# Nanobody mutations at the interface with a Massilia DUF4214 domain-containing protein

Target, a DUF4214 domain-containing protein from Massilia: MERIAFADQAVALDIDGVAAQAYRIYRAAFDRTPDLAGLGYWIDRLDHDASLRDIAAGFAGSKEFADLYGSAPGNADIVLRLYHNILHREPDAGGYAYWVGILDNKQATLPYVLAFFSDSPENQDGVAALIGNGIVYTPYGG

Starting nanobody, numbered sequentially along the chain: QVQLVESGGGLVQPGRSLRLSCAASGYTLSRYGVAWYRQAPGKQRELVASIFTDGFTIYADSVKGRFTISRDNGKNTVYLQMNSLKPEDTAVYYCNVVLLDYWGQGTQVTVSS

Structure prediction before any mutation:
């Protein structure tokens, strides 16, 4: 059983599925526990018409992202915050230069890089204990 | 401890091909992005190619169309197929696990007539 529905909430039991992806990228992008309604919206998007990269674009274009990263952040600042917020460590000089170069040369988009950090083994391992008993969310649209 | 071992380098004539291998032990490479770098004498190390967990690839402009990065998850190995080699491709080639600070020892590629 992948999902359990209640009157006001649902629980996703598949910690390897799209609800877990939504949880991880939400927490990664905003460096906080996802609220139930916001999480429900993004789970709904992944359930129907969006890829992880699509919802990463949604996070990267949001007001909360701009408040955290600045309205026009430089790629260097973005990379530092991805390491700090998602991996909880400093980049080595090589890693820093690599990702700054990727973004500066437009070899990958910010949404792609956000999705990559979010899906990294480091972040998956760091989040596993938080979602091991299921992921609670408010179903979107009803 | 993770170990990365590059192999497949050598001395070749211009226009020839080589295939480099990056084999890992102590780690499952399929969970990570992998990059190839090269460093020619007197130059800074430069990115050559990357392959990510979803199969997305990035190439330096200087090698686009000539080099192909690939992975074989069953062998825990990443490859760099280098076709139409030129003297300016002469360098030590290194593989690196993206997001981790793990580097191989490097393998020398020399392209000379």
């Amino acid at each position: 059983m992948e999902r359990i529905a209640f009157a006001d909430q649902a629980v996703a039991l598949d910690i390897d599925g799209v609800a877990a992806q939504a949880y991880r990228i939400y927490r990664a992008a905003f460096d906080r526990t996802p609220d139930l309604a916001g999480l429900g919206y993004w789970i709904d998007r992944l359930d129907h018409d969006a890829s992880l990269r699509d919802i990463a674009a949604g996070f990267a274009g949001s007001k909360e992202f701009a408040d955290l990263y600045g309205s026009a952040p430089g790629n260097a600042d973005i990379v530092l915050r991805l390491y700090h917020n998602i991996l909880h460590r400093e980049p080595d000089a090589g890693g820093y230069a690599y990702w700054v170069g990727i973004l500066d040369n437009k070899q990958a988009t910010l949404p792609y890089v956000l999705a990559f950090f979010s899906d990294s083994p480091e972040n998956q391992d760091g989040v596993a204990a938080l979602i091991g008993n299921g992921i609670v969310y408010t179903p979107y649209g009803g | 401890q993770v170990q990365l071992v590059e192999s497949g380098g050598g001395l070749v004539q211009p226009g020839r091909s080589l295939r480099l291998s990056c084999a890992a032990s102590g780690y499952t490479l399929s969970r990570y992005g992998v990059a190839w770098y090269r460093q020619a004498p007197g130059k800074q190390r430069e990115l050559v190619a990357s392959i990510f967990t979803d199969g997305f690839t990035i190439y330096a402009d200087s090698v686009k169309g000539r080099f192909t990065i690939s992975r074989d998850n069953g062998k825990n190995t990443v490859y760099l197929q280098m076709n139409s080699l030129k003297p300016e491709d002469t360098a030590v080639y290194y593989c690196n696990v993206v997001l981790l600070d793990y580097w191989g020892q490097g393998t020398q590629v020399t392209v000379s007539s």

All structures, and all judgments of whether a mutation strengthens, weakens or preserves binding, are computed rather than measured.

## CDR1 and CDR2 contacts

In trial 1, Y32F with D54E is predicted to impair binding severely. In the starting binder, Tyr32 of CDR1 rests on target Pro121, while Asp54 of CDR2 forms a salt bridge with target Arg53 and both hydrogen-bonds to and packs against target Tyr112. The variant cannot be placed reliably, so its contacts are unknown, and neither mutation can be singled out.

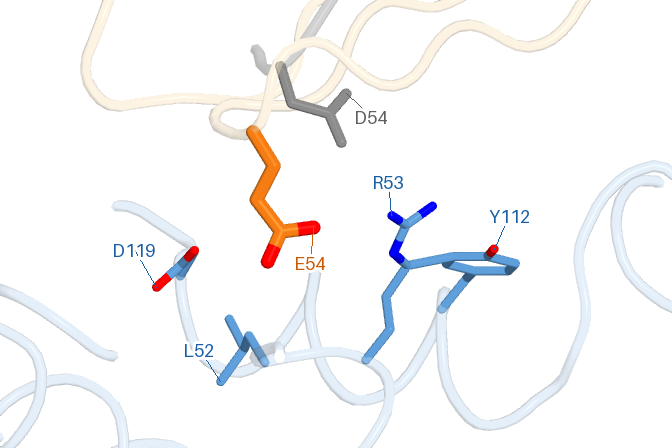
D54E near target Arg53 and Tyr112, with the old side chain in gray, the new one in orange and target residues in blue. The close-ups each come from a single predicted structure, whose polar contacts are dashed; the text follows the consensus of the predictions, so the two can differ.

Trial 2 combines R31N and D54T, and predicted target engagement is greatly reduced relative to the parent sequence. Neutral side chains cannot keep the salt bridges from binder Arg31 to target Asp125 and from binder Asp54 to target Arg53. This may explain why no dependable binding mode emerges.

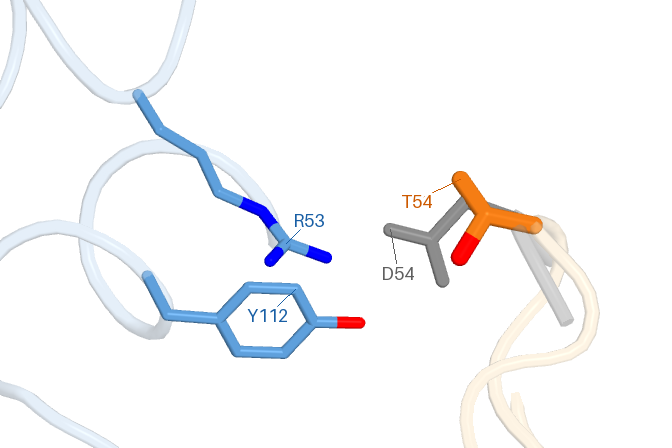
D54T beside target Arg53 and Tyr112, with the variant superimposed on the parent pose.

The S50T variant of trial 3 is predicted to bind less strongly than the parent sequence. Binder Ser50, in CDR2, hydrogen-bonds to target Tyr98. Threonine keeps that bond and adds packing against the same residue, so the contacts do not explain the loss.

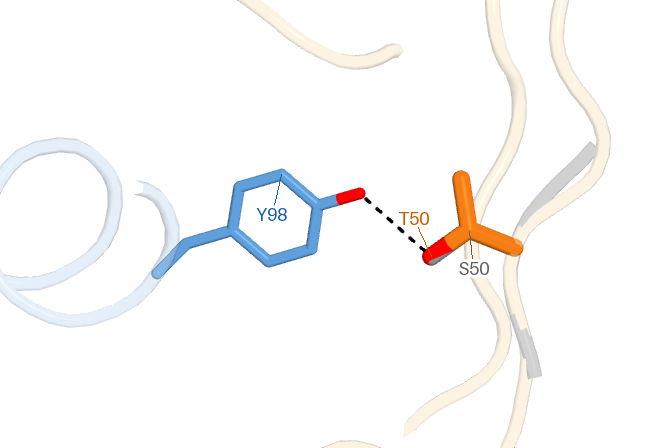
S50T beside target Tyr98.

Trial 4 evaluates D54I, and the computed verdict is strongly detrimental. Isoleucine can neither pair with target Arg53 nor hydrogen-bond to target Tyr112, and the variant's position on the target is uncertain. This single mutation suggests that the aspartate is an anchor, consistent with the glutamate and threonine variants.

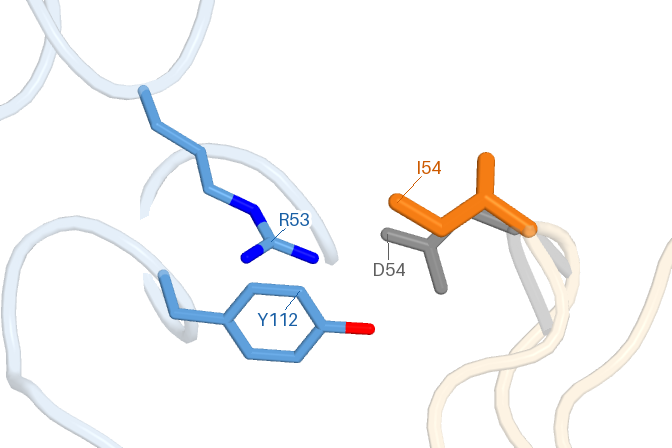
D54I beside target Arg53 and Tyr112, with the variant superimposed on the parent pose.

Where R31I and I58F are made, in trial 5, the binder's predicted affinity falls sharply. The first removes the charge that pairs with target Asp125, and the second puts a bulky ring where Ile58 of CDR2 fits against target Ile102 and Gln107. No reliable complex is obtained, and either mutation could be responsible.

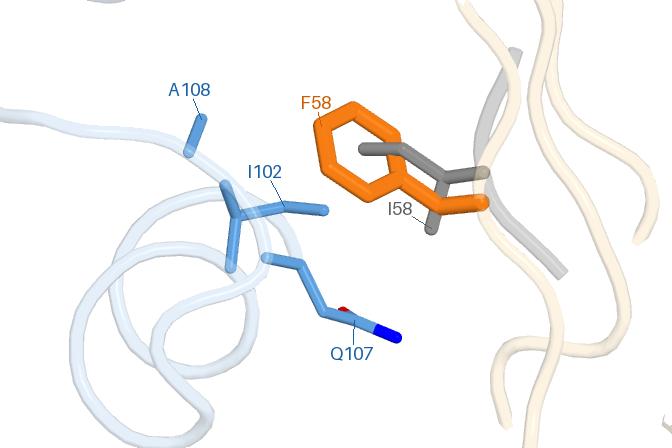
I58F near target Ile102, Gln107 and Ala108.

I58T, applied in trial 6, is expected to yield a looser binder. Threonine still touches target Gln107 but loses the contact that isoleucine makes with target Ile102, suggesting that this hydrophobic pairing matters. The starting design remains the parent sequence.

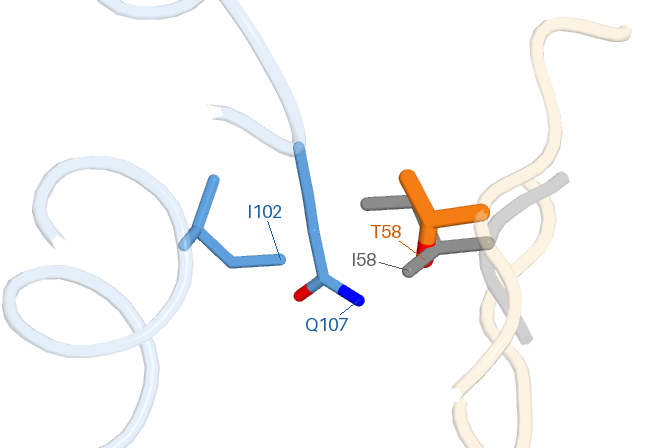
I58T beside target Ile102 and Gln107.

## The aromatic surface around target Phe116

In trial 7, T53P is predicted to improve binding. Binder Thr53 has no persistent contact with the target, whereas proline lies against target Phe116. Proline rings pair well with aromatic faces, and the restricted backbone may also steady CDR2 next to Asp54. T53P is carried forward.

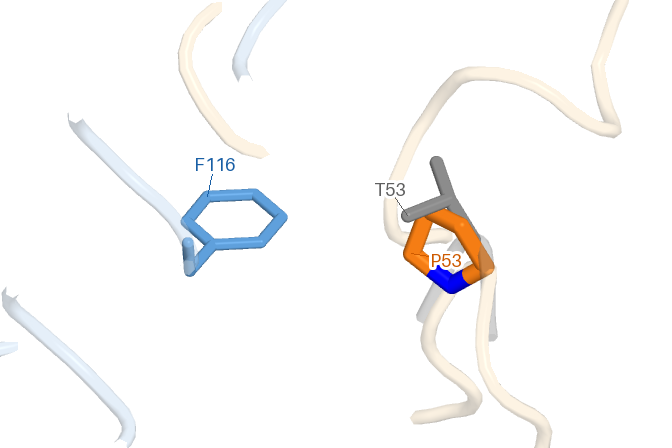
T53P beside target Phe116.

Trial 8 combines G33L and V98I, and modelled engagement improves relative to the parent sequence. Gly33 of CDR1 only grazes target Phe116, while leucine reaches target Tyr98, Trp99 and Phe116. In CDR3, Ile98 keeps valine's contacts with target Tyr98 and Trp99 but not Phe116.

Nearby, binder Ser50 gains packing on target Tyr98, while binder Phe52, Phe56 and Leu99 lose contact with target Tyr98, Ala108 and Trp99, respectively. Fuller coverage of the aromatic surface plausibly outweighs these losses, although the two mutations' contributions cannot be separated. Both join T53P in the parent sequence.

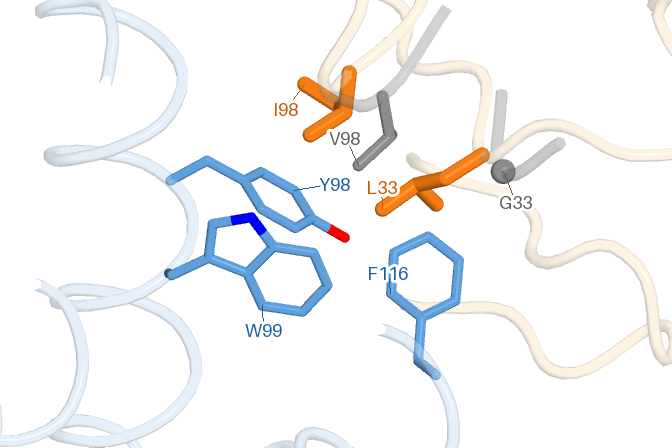
V98I and G33L with target Tyr98, Trp99 and Phe116.

The variant of trial 9, carrying L33S and F56G, is predicted to bind far less strongly than the parent sequence. Serine hydrogen-bonds to target Tyr98 and still meets Phe116, but lacks leucine's packing on Tyr98 and Trp99. In CDR2, glycine scarcely reaches target Tyr112, on which Phe56 rests. The new hydrogen bond apparently cannot offset the nonpolar surface lost at the two sites.

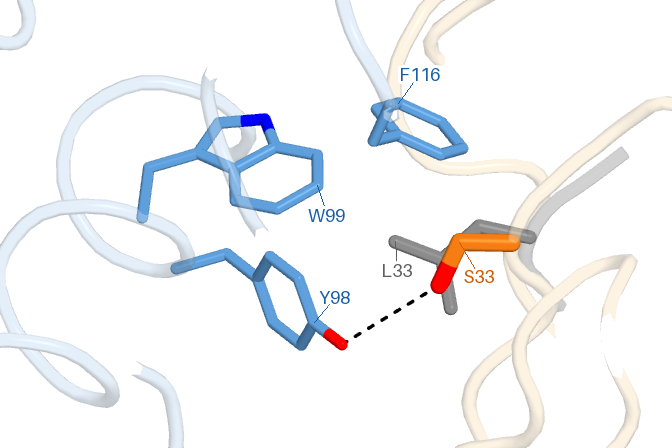
L33S with target Tyr98, Trp99 and Phe116.

## The CDR2 strand beside target Gln107

Trial 10 evaluates F56Q with I58Y, and the computed verdict is detrimental. Glutamine stays against target Tyr112. Tyrosine retains the contacts with target Ile102 and Gln107, adding one with Ala108 and a hydrogen bond to the Gln107 backbone. The contacts alone do not explain the decline, but glutamine may replace an aromatic ring poorly, or tyrosine may be too bulky.

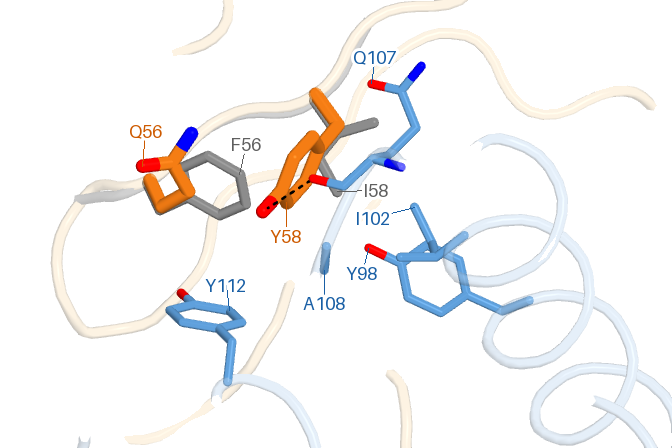
I58Y and F56Q near target Ile102, Gln107, Ala108 and Tyr112.

Where I58D is made, in trial 11, predicted affinity drops steeply. Aspartate still contacts target Ile102 and Gln107 and hydrogen-bonds to the latter, and binder Phe52 regains contact with target Tyr98. However, the backbone hydrogen bond between binder Tyr59 and target Gln107 disappears. That loss and the cost of placing a charge against nonpolar Ile102 are plausible causes.

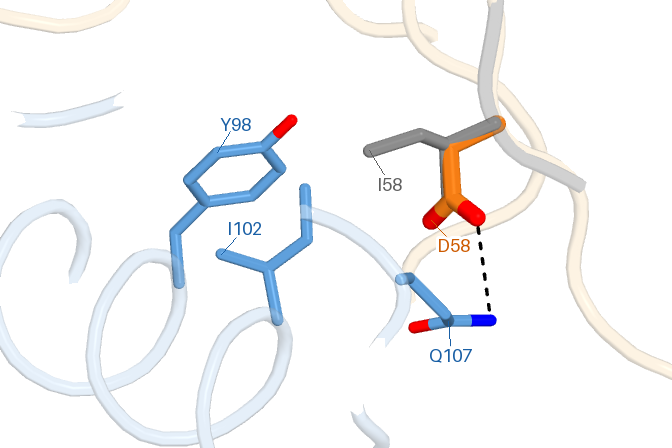
I58D near target Tyr98, Ile102 and Gln107.

## CDR3, CDR1 and the rim of the interface

Y32F and L99V, applied together in trial 12, are expected to yield a looser binder. Phenylalanine keeps tyrosine's contact with target Pro121. Leu99 of CDR3 nestles among target Tyr83, Leu87, Phe116 and Phe117 and makes a backbone hydrogen bond to Arg89, whereas valine only brushes target Arg89, Asp92 and Glu122. Binder Ile98 also loses target Trp99. Valine seems too short for this hydrophobic site, though Y32F may contribute.

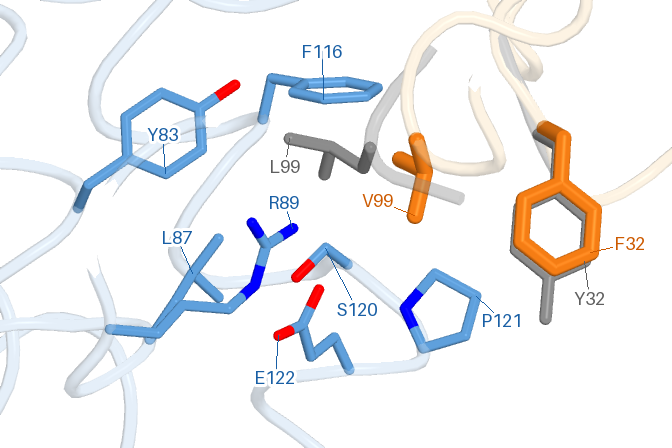
L99V and Y32F near target Tyr83, Leu87, Arg89, Phe116 and Pro121.

In trial 13, Y59K is predicted to make little difference to binding. The backbone hydrogen bond from Tyr59 of CDR2 to target Gln107 gives way to a glancing contact, and binder Asp54 no longer packs against target Tyr112. Neither interaction appears essential, which makes the charge the likelier explanation for I58D. The mutation is not retained.

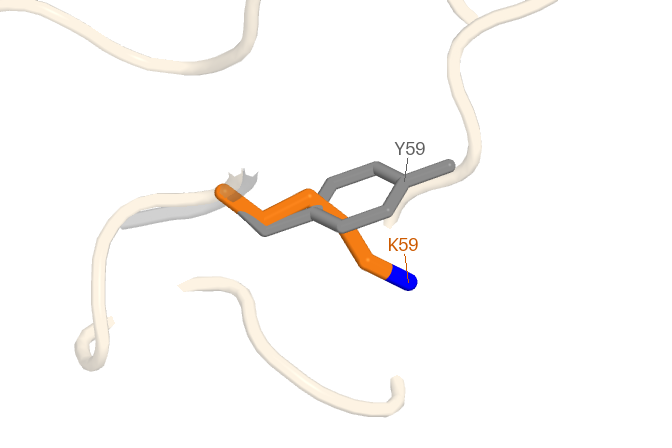
Y59K, with no target residue close enough to be drawn.

Trial 14 introduces R31W, and modelled engagement is comparable to that of the parent sequence. In the current parent, binder Arg31 lies against target Pro121 and hydrogen-bonds to Gln124, while tryptophan merely skims Pro121. These contacts seem to contribute little in this background, and the parent sequence keeps arginine.

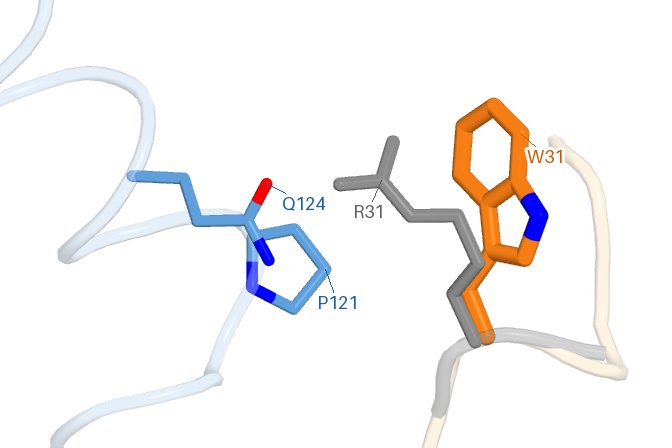
R31W near target Pro121 and Gln124.

The variant of trial 15, carrying Y32F and I98S, is predicted to bind less strongly than the parent sequence. Phenylalanine again preserves the contact with target Pro121. Serine gives up isoleucine's packing on target Tyr98 and Trp99 without finding a stable partner, and binder Leu99 loses target Leu87. Poorer CDR3 packing is the likely cause, although Y32F is never tested alone and could share responsibility.

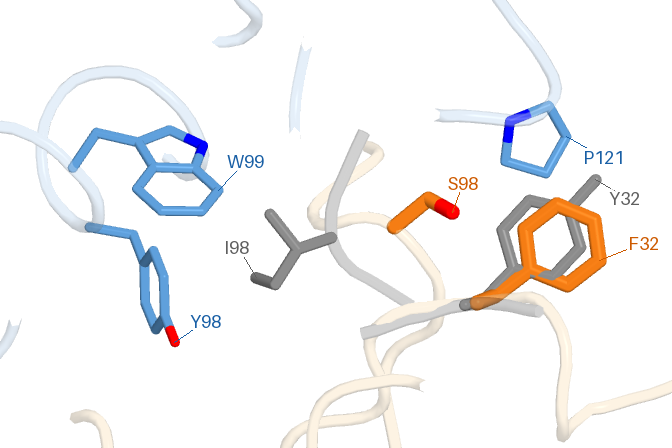
I98S and Y32F with target Tyr98, Trp99 and Pro121.

Trial 16 evaluates T28S with L33V, and the computed effect is negligible. Position 28 of CDR1 makes no lasting target contact as either residue. At binder position 33, valine keeps target Tyr98 and Phe116 but loses Trp99, suggesting that a somewhat smaller aliphatic side chain suffices. Neither mutation is carried forward.

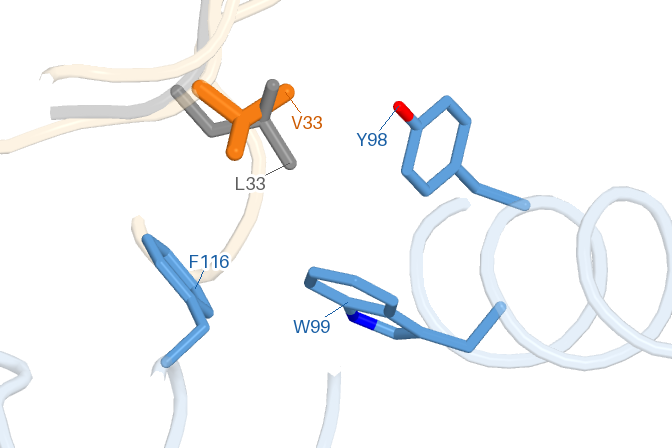
L33V with target Tyr98, Trp99 and Phe116.

## The interface as a whole

The best design is that of trial 8, which carries G33L, T53P and V98I. It has a confidently modelled interface and is predicted to bind far better than the starting nanobody.

Final sequence: QVQLVESGGGLVQPGRSLRLSCAASGYTLSRYLVAWYRQAPGKQRELVASIFPDGFTIYADSVKGRFTISRDNGKNTVYLQMNSLKPEDTAVYYCNVILLDYWGQGTQVTVSS

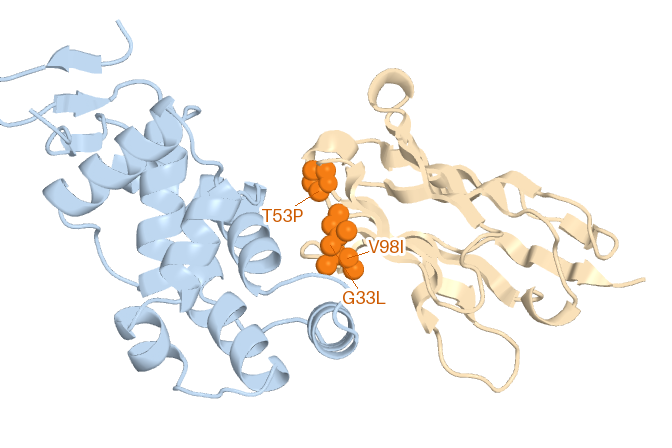
The final complex, with the target in pale blue, the binder in pale orange and side chains that differ from the start as orange spheres.

The predictions favor nonpolar coverage of target Tyr98, Trp99 and Phe116. The binder supplies this through leucine or valine at 33, proline at 53 and an aliphatic residue such as isoleucine at 98, alongside the unvaried Leu47 and Phe52. The predictions also favor leucine at binder position 99 to reach target Tyr83, Leu87 and Phe117, phenylalanine at 56 against target Tyr112, and isoleucine at 58 against target Ile102. The evidence for positions 33, 56, 98 and 99 comes only from paired mutations.

Among polar contacts, the predictions favor binder Asp54 opposite target Arg53 and Tyr112, and serine over threonine at binder position 50. Binder positions 28, 31 and 59 appear more tolerant in the final background. The computed outcomes argue against replacing Asp54, putting a polar, charged or perhaps aromatic residue at 58, and shortening hydrophobic side chains until they lose their partners, even when a new hydrogen bond comes in exchange.